Designing a minibinder against the leucine-responsive regulatory protein

The starting design was a helical minibinder of 68 residues that sat with its first and third helices against the bacterial leucine-responsive regulatory protein. All structures and changes in binding described here were computed, and none was checked by experiment.

Target sequence: MRLLEDAGYIDRYVALLNAARIGLGFTVFVRVWLRGQDEDTTNHFIDSIKSLPEVLECHLMAGDCDFLLRVAVADLDAYRQFQIQHLNRIAGVQNTKTEIPMQRIKQTTQLPL

Starting binder sequence: SEEEELRYYELRFASYFFAALDNLLPESYLEEAIREFEKEAPHLPALAEAMARWKELAREDLEAKRRQ

Computed backbone of the complex, before any changes:
């Protein structure tokens, strides 16, 4: 372990929490289209997303939508409130598409070494 | 199980609910989806109740959105 840490192969140690047992067992993906591609609009969206603890991942996409979010909440009603209170209030957002997973088939942080 | 079947339909209906809020589908399509799901699963009264509640929430949310 120490040799791997010294070489920089180990980034950090974190606990893996059971999301369902802490009331965050519902996952939603959100596709986001912005009105413009200018730096001010993009940076405003990014800054807004970084401030939202419900958003576990935010990716700038290569095509179709501009951003893809992974959001963790307690249930559908919690996501509805999150959308109204936060997502719908971010200036520059033209459109969103909510993608609801029916089942999580696989999710891992384990790398294929 | 009946709980798994209920969840299956609730998630399917939720996709229509958020499509309406995202302006990807007309709001009237929720009533059509309710009719279709009630035909598919008439044995799930909890589903019919949930869909009615979600439809009313959609109406309220879209109305509030129009005021912004």
């Amino acid at each position: 372990m120490r040799l791997l840490e010294d070489a920089g192969y180990i980034d950090r140690y974190v606990a893996l929490l059971n999301a369902a047992r802490i009331g965050l067992g519902f996952t939603v993906f959100v596709r986001v289209w912005l009105r413009g591609q200018d730096e001010d609009t993009t940076n405003h969206f990014i800054d807004s997303i970084k401030s939202l603890p419900e958003v576990l991942e935010c990716h700038l996409m290569a095509g179709d939508c501009d951003f893809l979010l992974r959001v963790a909440v307690a249930d559908l009603d919690a996501y509805r409130q999150f959308q109204i209170q936060h997502l719908n209030r971010i200036a520059g957002v033209q459109n969103t598409k909510t993608e609801i997973p029916m089942q999580r088939i696989k999710q891992t942080t384990q790398l294929p070494l | 199980s009946e709980e798994e079947e209920l969840r299956y339909y609730e998630l399917r209906f939720a996709s229509y609910f958020f499509a309406a809020l995202d302006n990807l589908l007309p709001e009237s399509y929720l009533e059509e989806a309710i009719r279709e799901f009630e035909k598919e699963a008439p044995h799930l009264p909890a589903l019919a109740e949930a869909m009615a509640r979600w439809k009313e929430l959609a109406r309220e949310d879209l109305e509030a959105k129009r005021r912004q």

Helix 1 of the binder supplied most of the interface. Its Y8, L11 and R12 gathered around target M102, its A14 and F17 met target L76 and R80, respectively, and its F18 and D22 reached between a helix and a strand of the target. In the following loop, binder L24 lay against target K97. From helix 3, binder W54 touched target L76, while binder L57 and D61 met target R80.

The first mutant changed D to N at position 22 of the binder. The aspartate had hydrogen-bonded to target Q83, T96 and T98, including the T98 backbone. Once this mutation was introduced, the predicted interaction weakened. The mutant could not be placed reliably on the target, so its contacts were unknown. Asparagine is about the size of aspartate but neutral, which suggested that the charged carboxylate mattered. The starting sequence remained the working design.

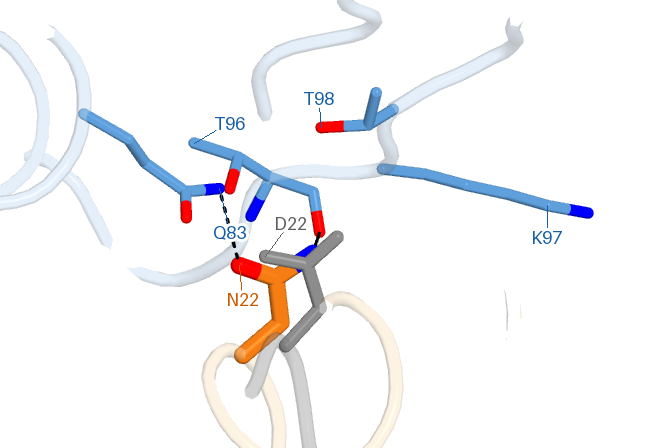
D to N at binder position 22, with the old side chain in gray, the new one in orange, and target Q83, T96, K97 and T98 in blue. Only one of the repeated predictions is pictured each time, with dashes for its possible hydrogen bonds; some don't hold up in repeat predictions, and the text doesn't count them.

Next came L to N at position 11 in helix 1, where leucine had rested against target F26 and M102. This variant was predicted to be a weaker binder than the working design and was set aside. It gave no dependable model of the complex, but a polar amide was probably a poor partner for those greasy side chains.

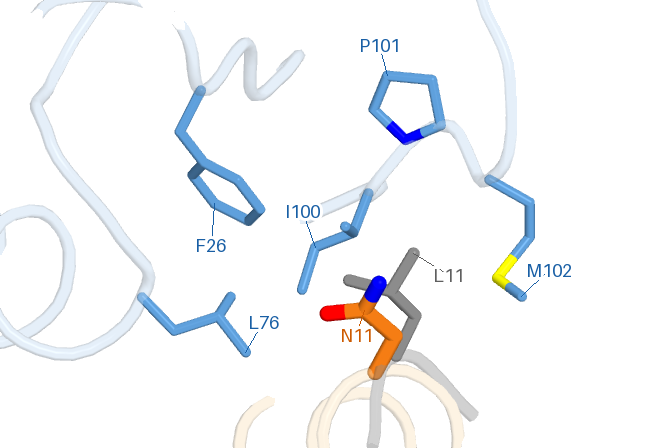
L to N at binder position 11, with target F26, L76, I100, P101 and M102.

In helix 3, A to F at position 50 replaced an alanine that had no lasting contact with the target. With this mutation, the binder was predicted to hold the target more tightly. The new ring lay against target L76, and binder W54 gained contact with target R80. The larger side chain apparently reached a hydrophobic surface that alanine could not. F50 entered the working design.

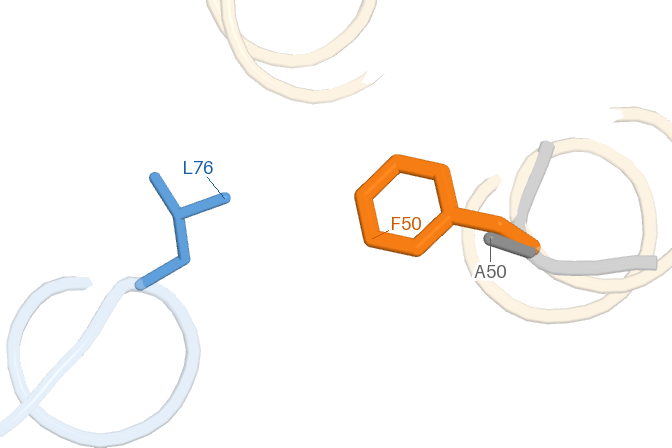
A to F at binder position 50, with target L76.

The following mutant combined F to Y at position 17 with D to E at position 22. The phenylalanine had leaned on target R80, and in this working design the aspartate had hydrogen-bonded to target Q83, T96 and the T98 backbone while touching T96 and K97. The computed outcome for engagement of the target was an improvement. Binder Y17 formed a hydrogen bond to target R80. Binder E22 kept the aspartate's contacts, added a hydrogen bond to the target T98 side chain, and rested against that residue.

Elsewhere, binder R7 bonded to the backbone of target G25, binder R53 formed a salt bridge with target D77, and several packing contacts shifted. Glutamate offers the same charge with more reach, and tyrosine adds a hydroxyl to the ring. Either could have helped, and their effects could not be separated. Both were carried forward.

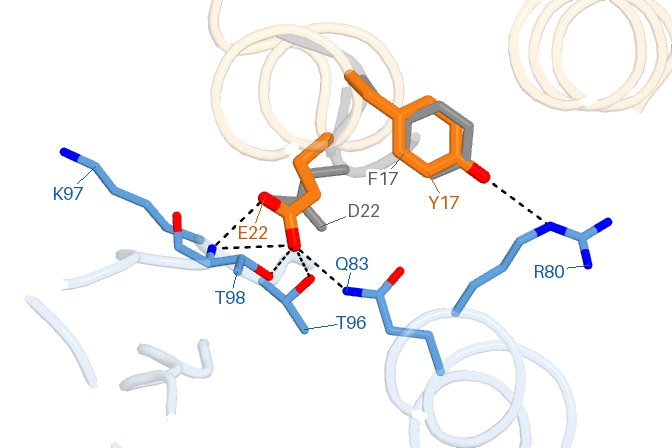
F to Y at binder position 17 and D to E at position 22, with target R80, Q83, T96, K97 and T98.

R to M at position 7 changed the helix 1 arginine that had bonded to the backbone of target G25. Once it was introduced, the design became a weaker binder in the prediction. Methionine found no stable partner, probably because it cannot donate a side-chain hydrogen bond to a backbone carbonyl as arginine can. R7 was retained.

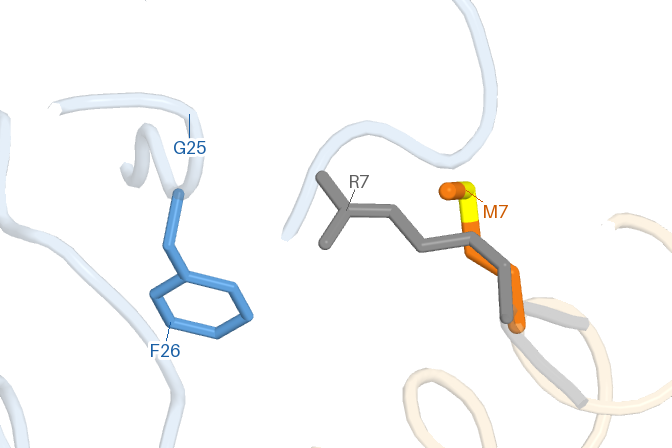
R to M at binder position 7, with target G25 and F26.

E to Y at position 22 replaced the glutamate that had engaged target Q83, T96, K97 and T98. With tyrosine in place, the modelled interaction weakened sharply. The ring touched only target Q83, and the hydrogen bonds from this position were gone. A bulky neutral side chain seemed unable to stand in for a carboxylate among these polar groups, and E22 stayed.

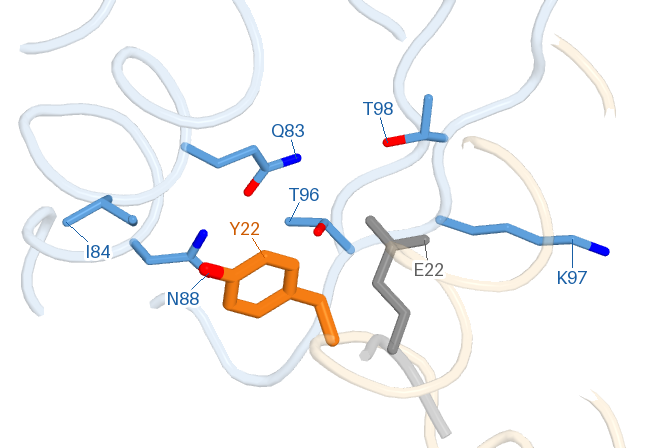
E to Y at binder position 22, with target Q83, I84, N88, T96, K97 and T98.

F to L at position 50 exchanged the ring that had covered target L76. This variant was a weaker predicted binder than the working design. Leucine made no steady contact, and although helix 1 picked up some packing, the links from binder R7 to target G25 and from binder R53 to target D77 were among those lost. Like alanine before it, leucine appeared to lack the necessary reach, and F50 was kept.

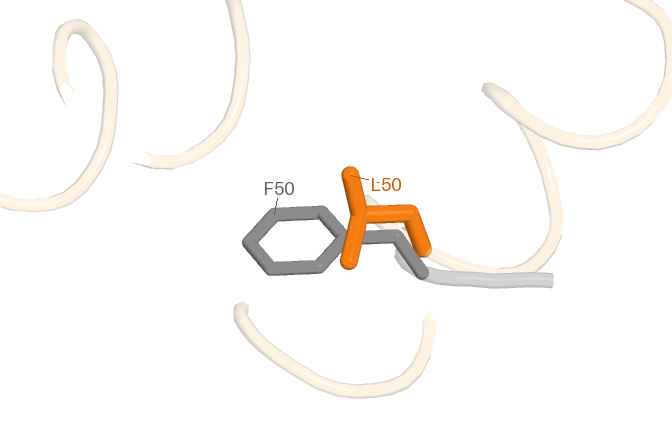
F to L at binder position 50, with the earlier binder superimposed on the mutant's pose.

R to Y at position 53 replaced the helix 3 arginine that had paired with target D77. The mutant was predicted to bind about as well as the working design. Tyrosine only grazed D77, while binder F13 gained contact with target L76 and binder L57 with target R80. Either the salt bridge contributed little, as is common at exposed sites, or the new packing made up for it. The mutation was not adopted.

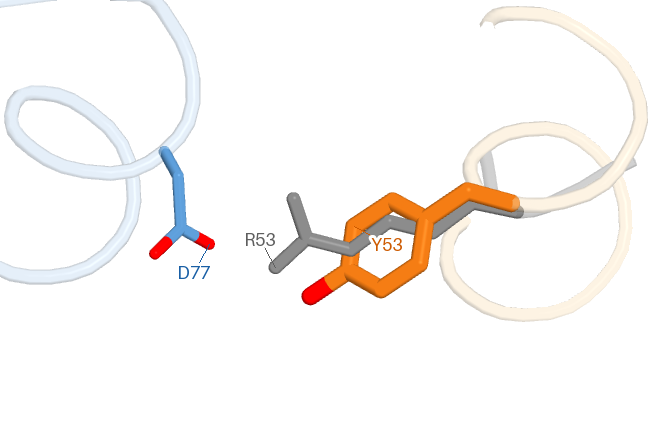
R to Y at binder position 53, with target D77.

E to K at position 10 reversed the charge of a helix 1 residue that had no consistent contact with the target. The predicted outcome was a gain in binding. Lysine itself only brushed target L76. Around it, binder R7 moved its hydrogen bond from the backbone of target G25 to that of M102, binder L11 took over from F18 in touching target L76, and binder Y17 settled against target R80. The lysine's own contact did not explain the gain, though removing a negative charge in the general vicinity of target D77 may have helped. K10 joined the working design.

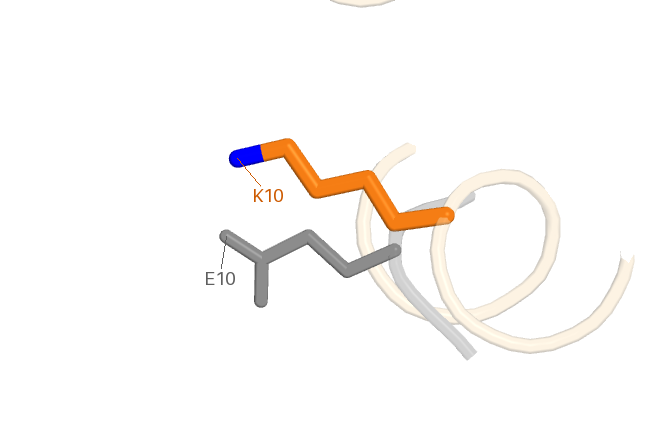
E to K at binder position 10.

K to F at position 10 then replaced that lysine, with its glancing touch on target L76. Once this mutation was made, the design was expected to be a much weaker binder. Phenylalanine skimmed L76 just as lightly, so the contacts offered no explanation. The three residues tried here suggested a preference for a polar side chain, ideally a positive one, and K10 remained.

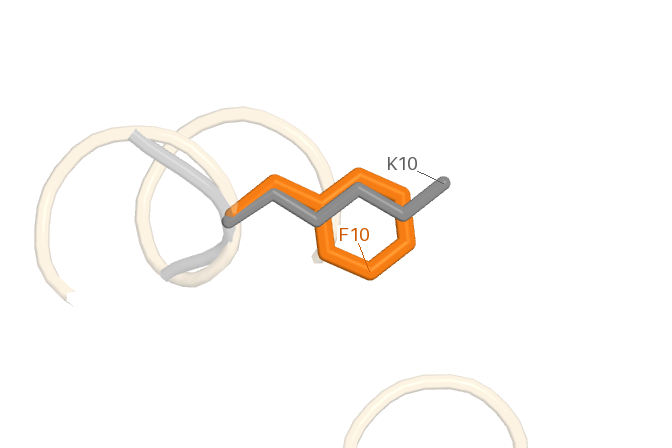
K to F at binder position 10.

F to M at position 18 altered the helix 1 residue that had nestled among target Y79, R80, Q83, T98 and I100. After this mutation, the predicted interaction persisted at about the same strength. Methionine touched only target Y79 and T98. Binder L11 lost some packing and Y17 lost its hydrogen bond, while binder D61 gained packing against target R80. A flexible hydrophobic side chain seemed to fill the site adequately, but the working design kept F18.

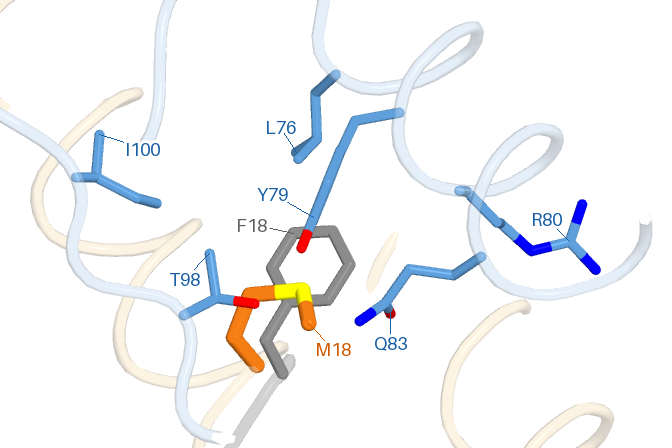
F to M at binder position 18, with target L76, Y79, R80, Q83, T98 and I100.

Another mutant paired F to Y at position 18 with L to S at position 57. The phenylalanine had occupied the site around target Y79 and T98, and the leucine had lain along target R80. This variant was predicted to be a far weaker binder than the working design, and no trustworthy arrangement on the target emerged. Burying a hydroxyl or giving up the leucine's packing could each have been costly. Neither mutation was kept.

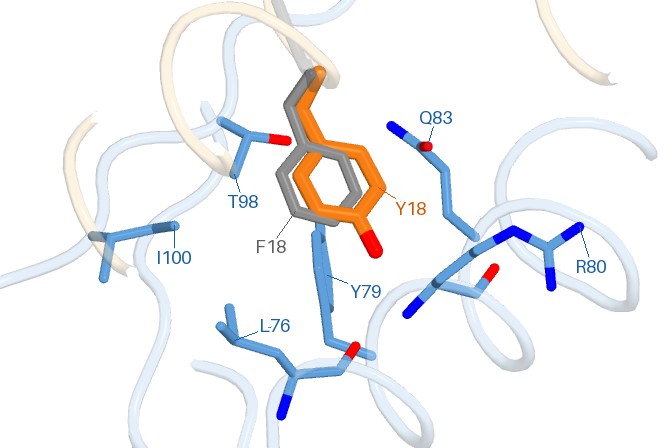
F to Y at binder position 18, with the mutant overlaid on the earlier design's pose beside target L76, Y79, R80, Q83, T98 and I100.

F to Y at position 18 was also combined with Y to V at position 17. The old Y17 had both touched and hydrogen-bonded to target R80, next to the site filled by binder F18. This mutant was computed to bind far more loosely and was discarded. Valine made no lasting contact. The new Y18 kept most of the ring's packing, lost target I100, and hydrogen-bonded to the backbone of target L76 and R80. Those bonds may not have repaid the cost of taking a hydroxyl out of water. Both mutants containing Y18 fared very poorly, which cast suspicion on it, but it was never tested alone.

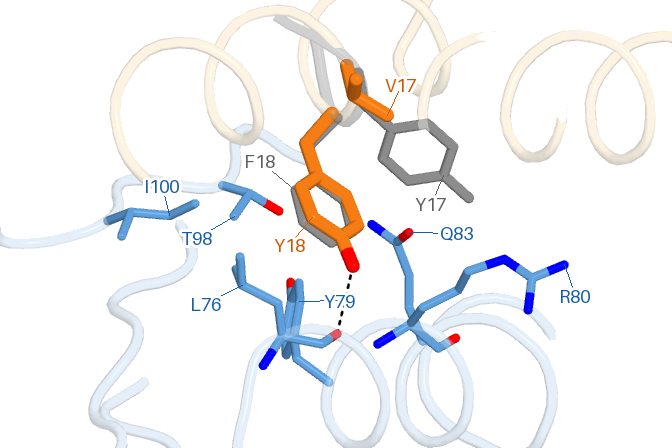
Y to V at binder position 17 and F to Y at position 18, with target L76, Y79, R80, Q83, T98 and I100.

L to R at position 11 came together with L to E at position 57. Binder L11 had contacted target F26, L76, I100 and M102, and binder L57 had contacted target R80. The computed outcome for engagement was a loss. Arginine kept those contacts except L76 and bonded to the backbone of target P101, while glutamate added a salt bridge to target R80. Binder W54 also bonded to target D77, but binder R7 and Y17 lost their hydrogen bonds, and binder R53 came near the like charge of target R80. The new polar links probably did not offset these changes and the placing of a charge on a hydrophobic patch, though neither mutation could be blamed alone. Both leucines stayed.

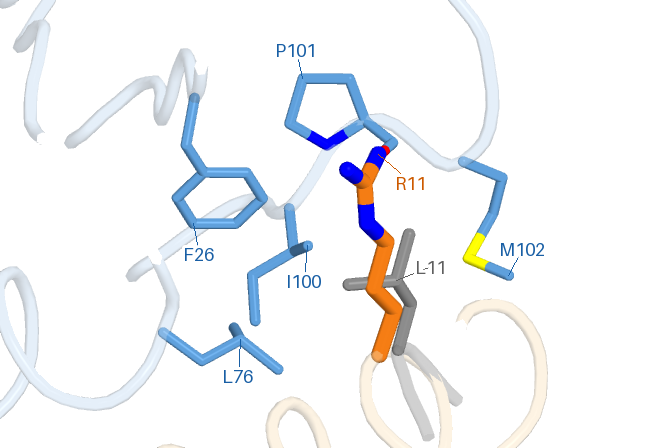
L to R at binder position 11, with target F26, L76, I100, P101 and M102.

E to I at position 22 was paired with L to K at position 57. The glutamate had hydrogen-bonded to target Q83, T96 and T98, and the leucine had rested on target R80. Once both mutations were introduced, the design became a much weaker predicted binder, with no reliable placement on the target. Isoleucine's side chain cannot form hydrogen bonds, and lysine would bring a positive charge beside R80, so either or both may have been responsible. The pair was rejected.

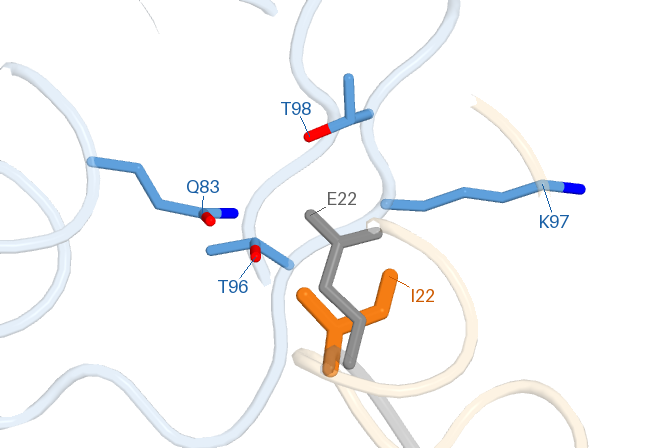
E to I at binder position 22, with the mutant overlaid on the earlier design's pose beside target Q83, T96, K97 and T98.

F to E at position 18 replaced the ring that had sat among target Y79, R80, Q83, T98 and I100. With this mutation, the predicted interaction weakened greatly, and the binder's position became uncertain. Since methionine had been tolerated, the likely problem was placing a charge in a largely nonpolar site, even with target R80 nearby. F18 was retained.

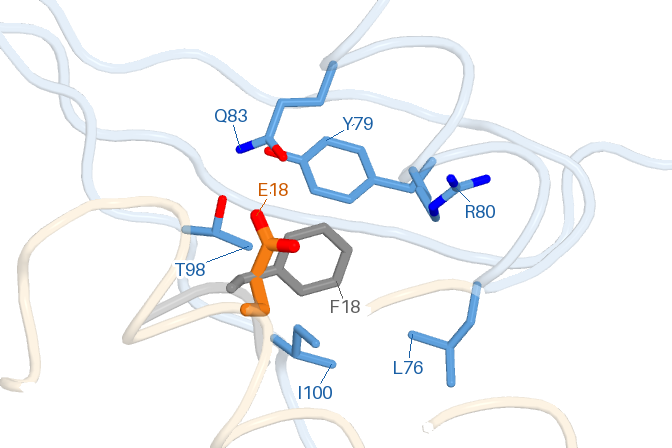
F to E at binder position 18, with the mutant overlaid on the earlier design's pose beside target L76, Y79, R80, Q83, T98 and I100.

The best design overall carried E to K at position 10, F to Y at position 17, D to E at position 22 and A to F at position 50. It was predicted to bind far better than the starting design, and its interface was modelled with confidence.

Final binder sequence: SEEEELRYYKLRFASYYFAALENLLPESYLEEAIREFEKEAPHLPALAEFMARWKELAREDLEAKRRQ

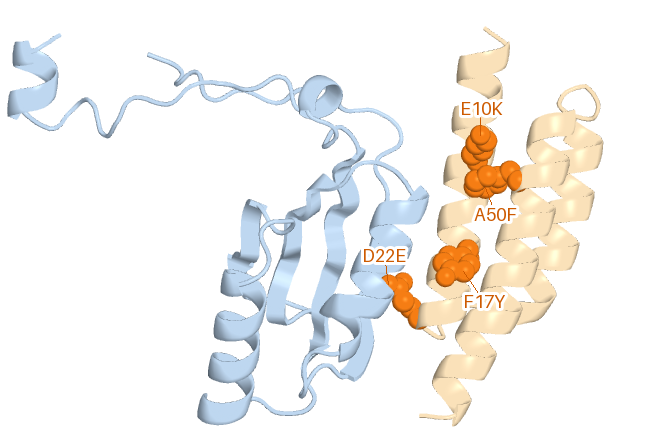
The whole final complex, with the target in pale blue, the binder in pale orange, and the side chains that differ from the start as orange spheres.

Taken together, the predictions favored a hydrophobic center with polar anchors at its edges. The center called for leucine at binder position 11 against target F26, I100 and M102, phenylalanine or methionine at 18 beside target Y79 and T98, and phenylalanine at 50 to reach target L76. The edges called for a carboxylate at binder position 22 facing target Q83, T96 and T98, arginine at 7 to bond to the target backbone, and lysine at 10 despite its minimal contact. Binder Y17, W54, L57 and D61 surrounded target R80, although their separate contributions were not established, and the salt bridge from binder position 53 appeared replaceable.

The predictions argued against polar or charged side chains at binder positions 11 and 18, neutral ones at 22, smaller ones at 50, methionine at 7 and phenylalanine at 10. Extra hydrogen bonds and salt bridges were not enough to improve predicted binding when they came with polar groups placed in the hydrophobic center.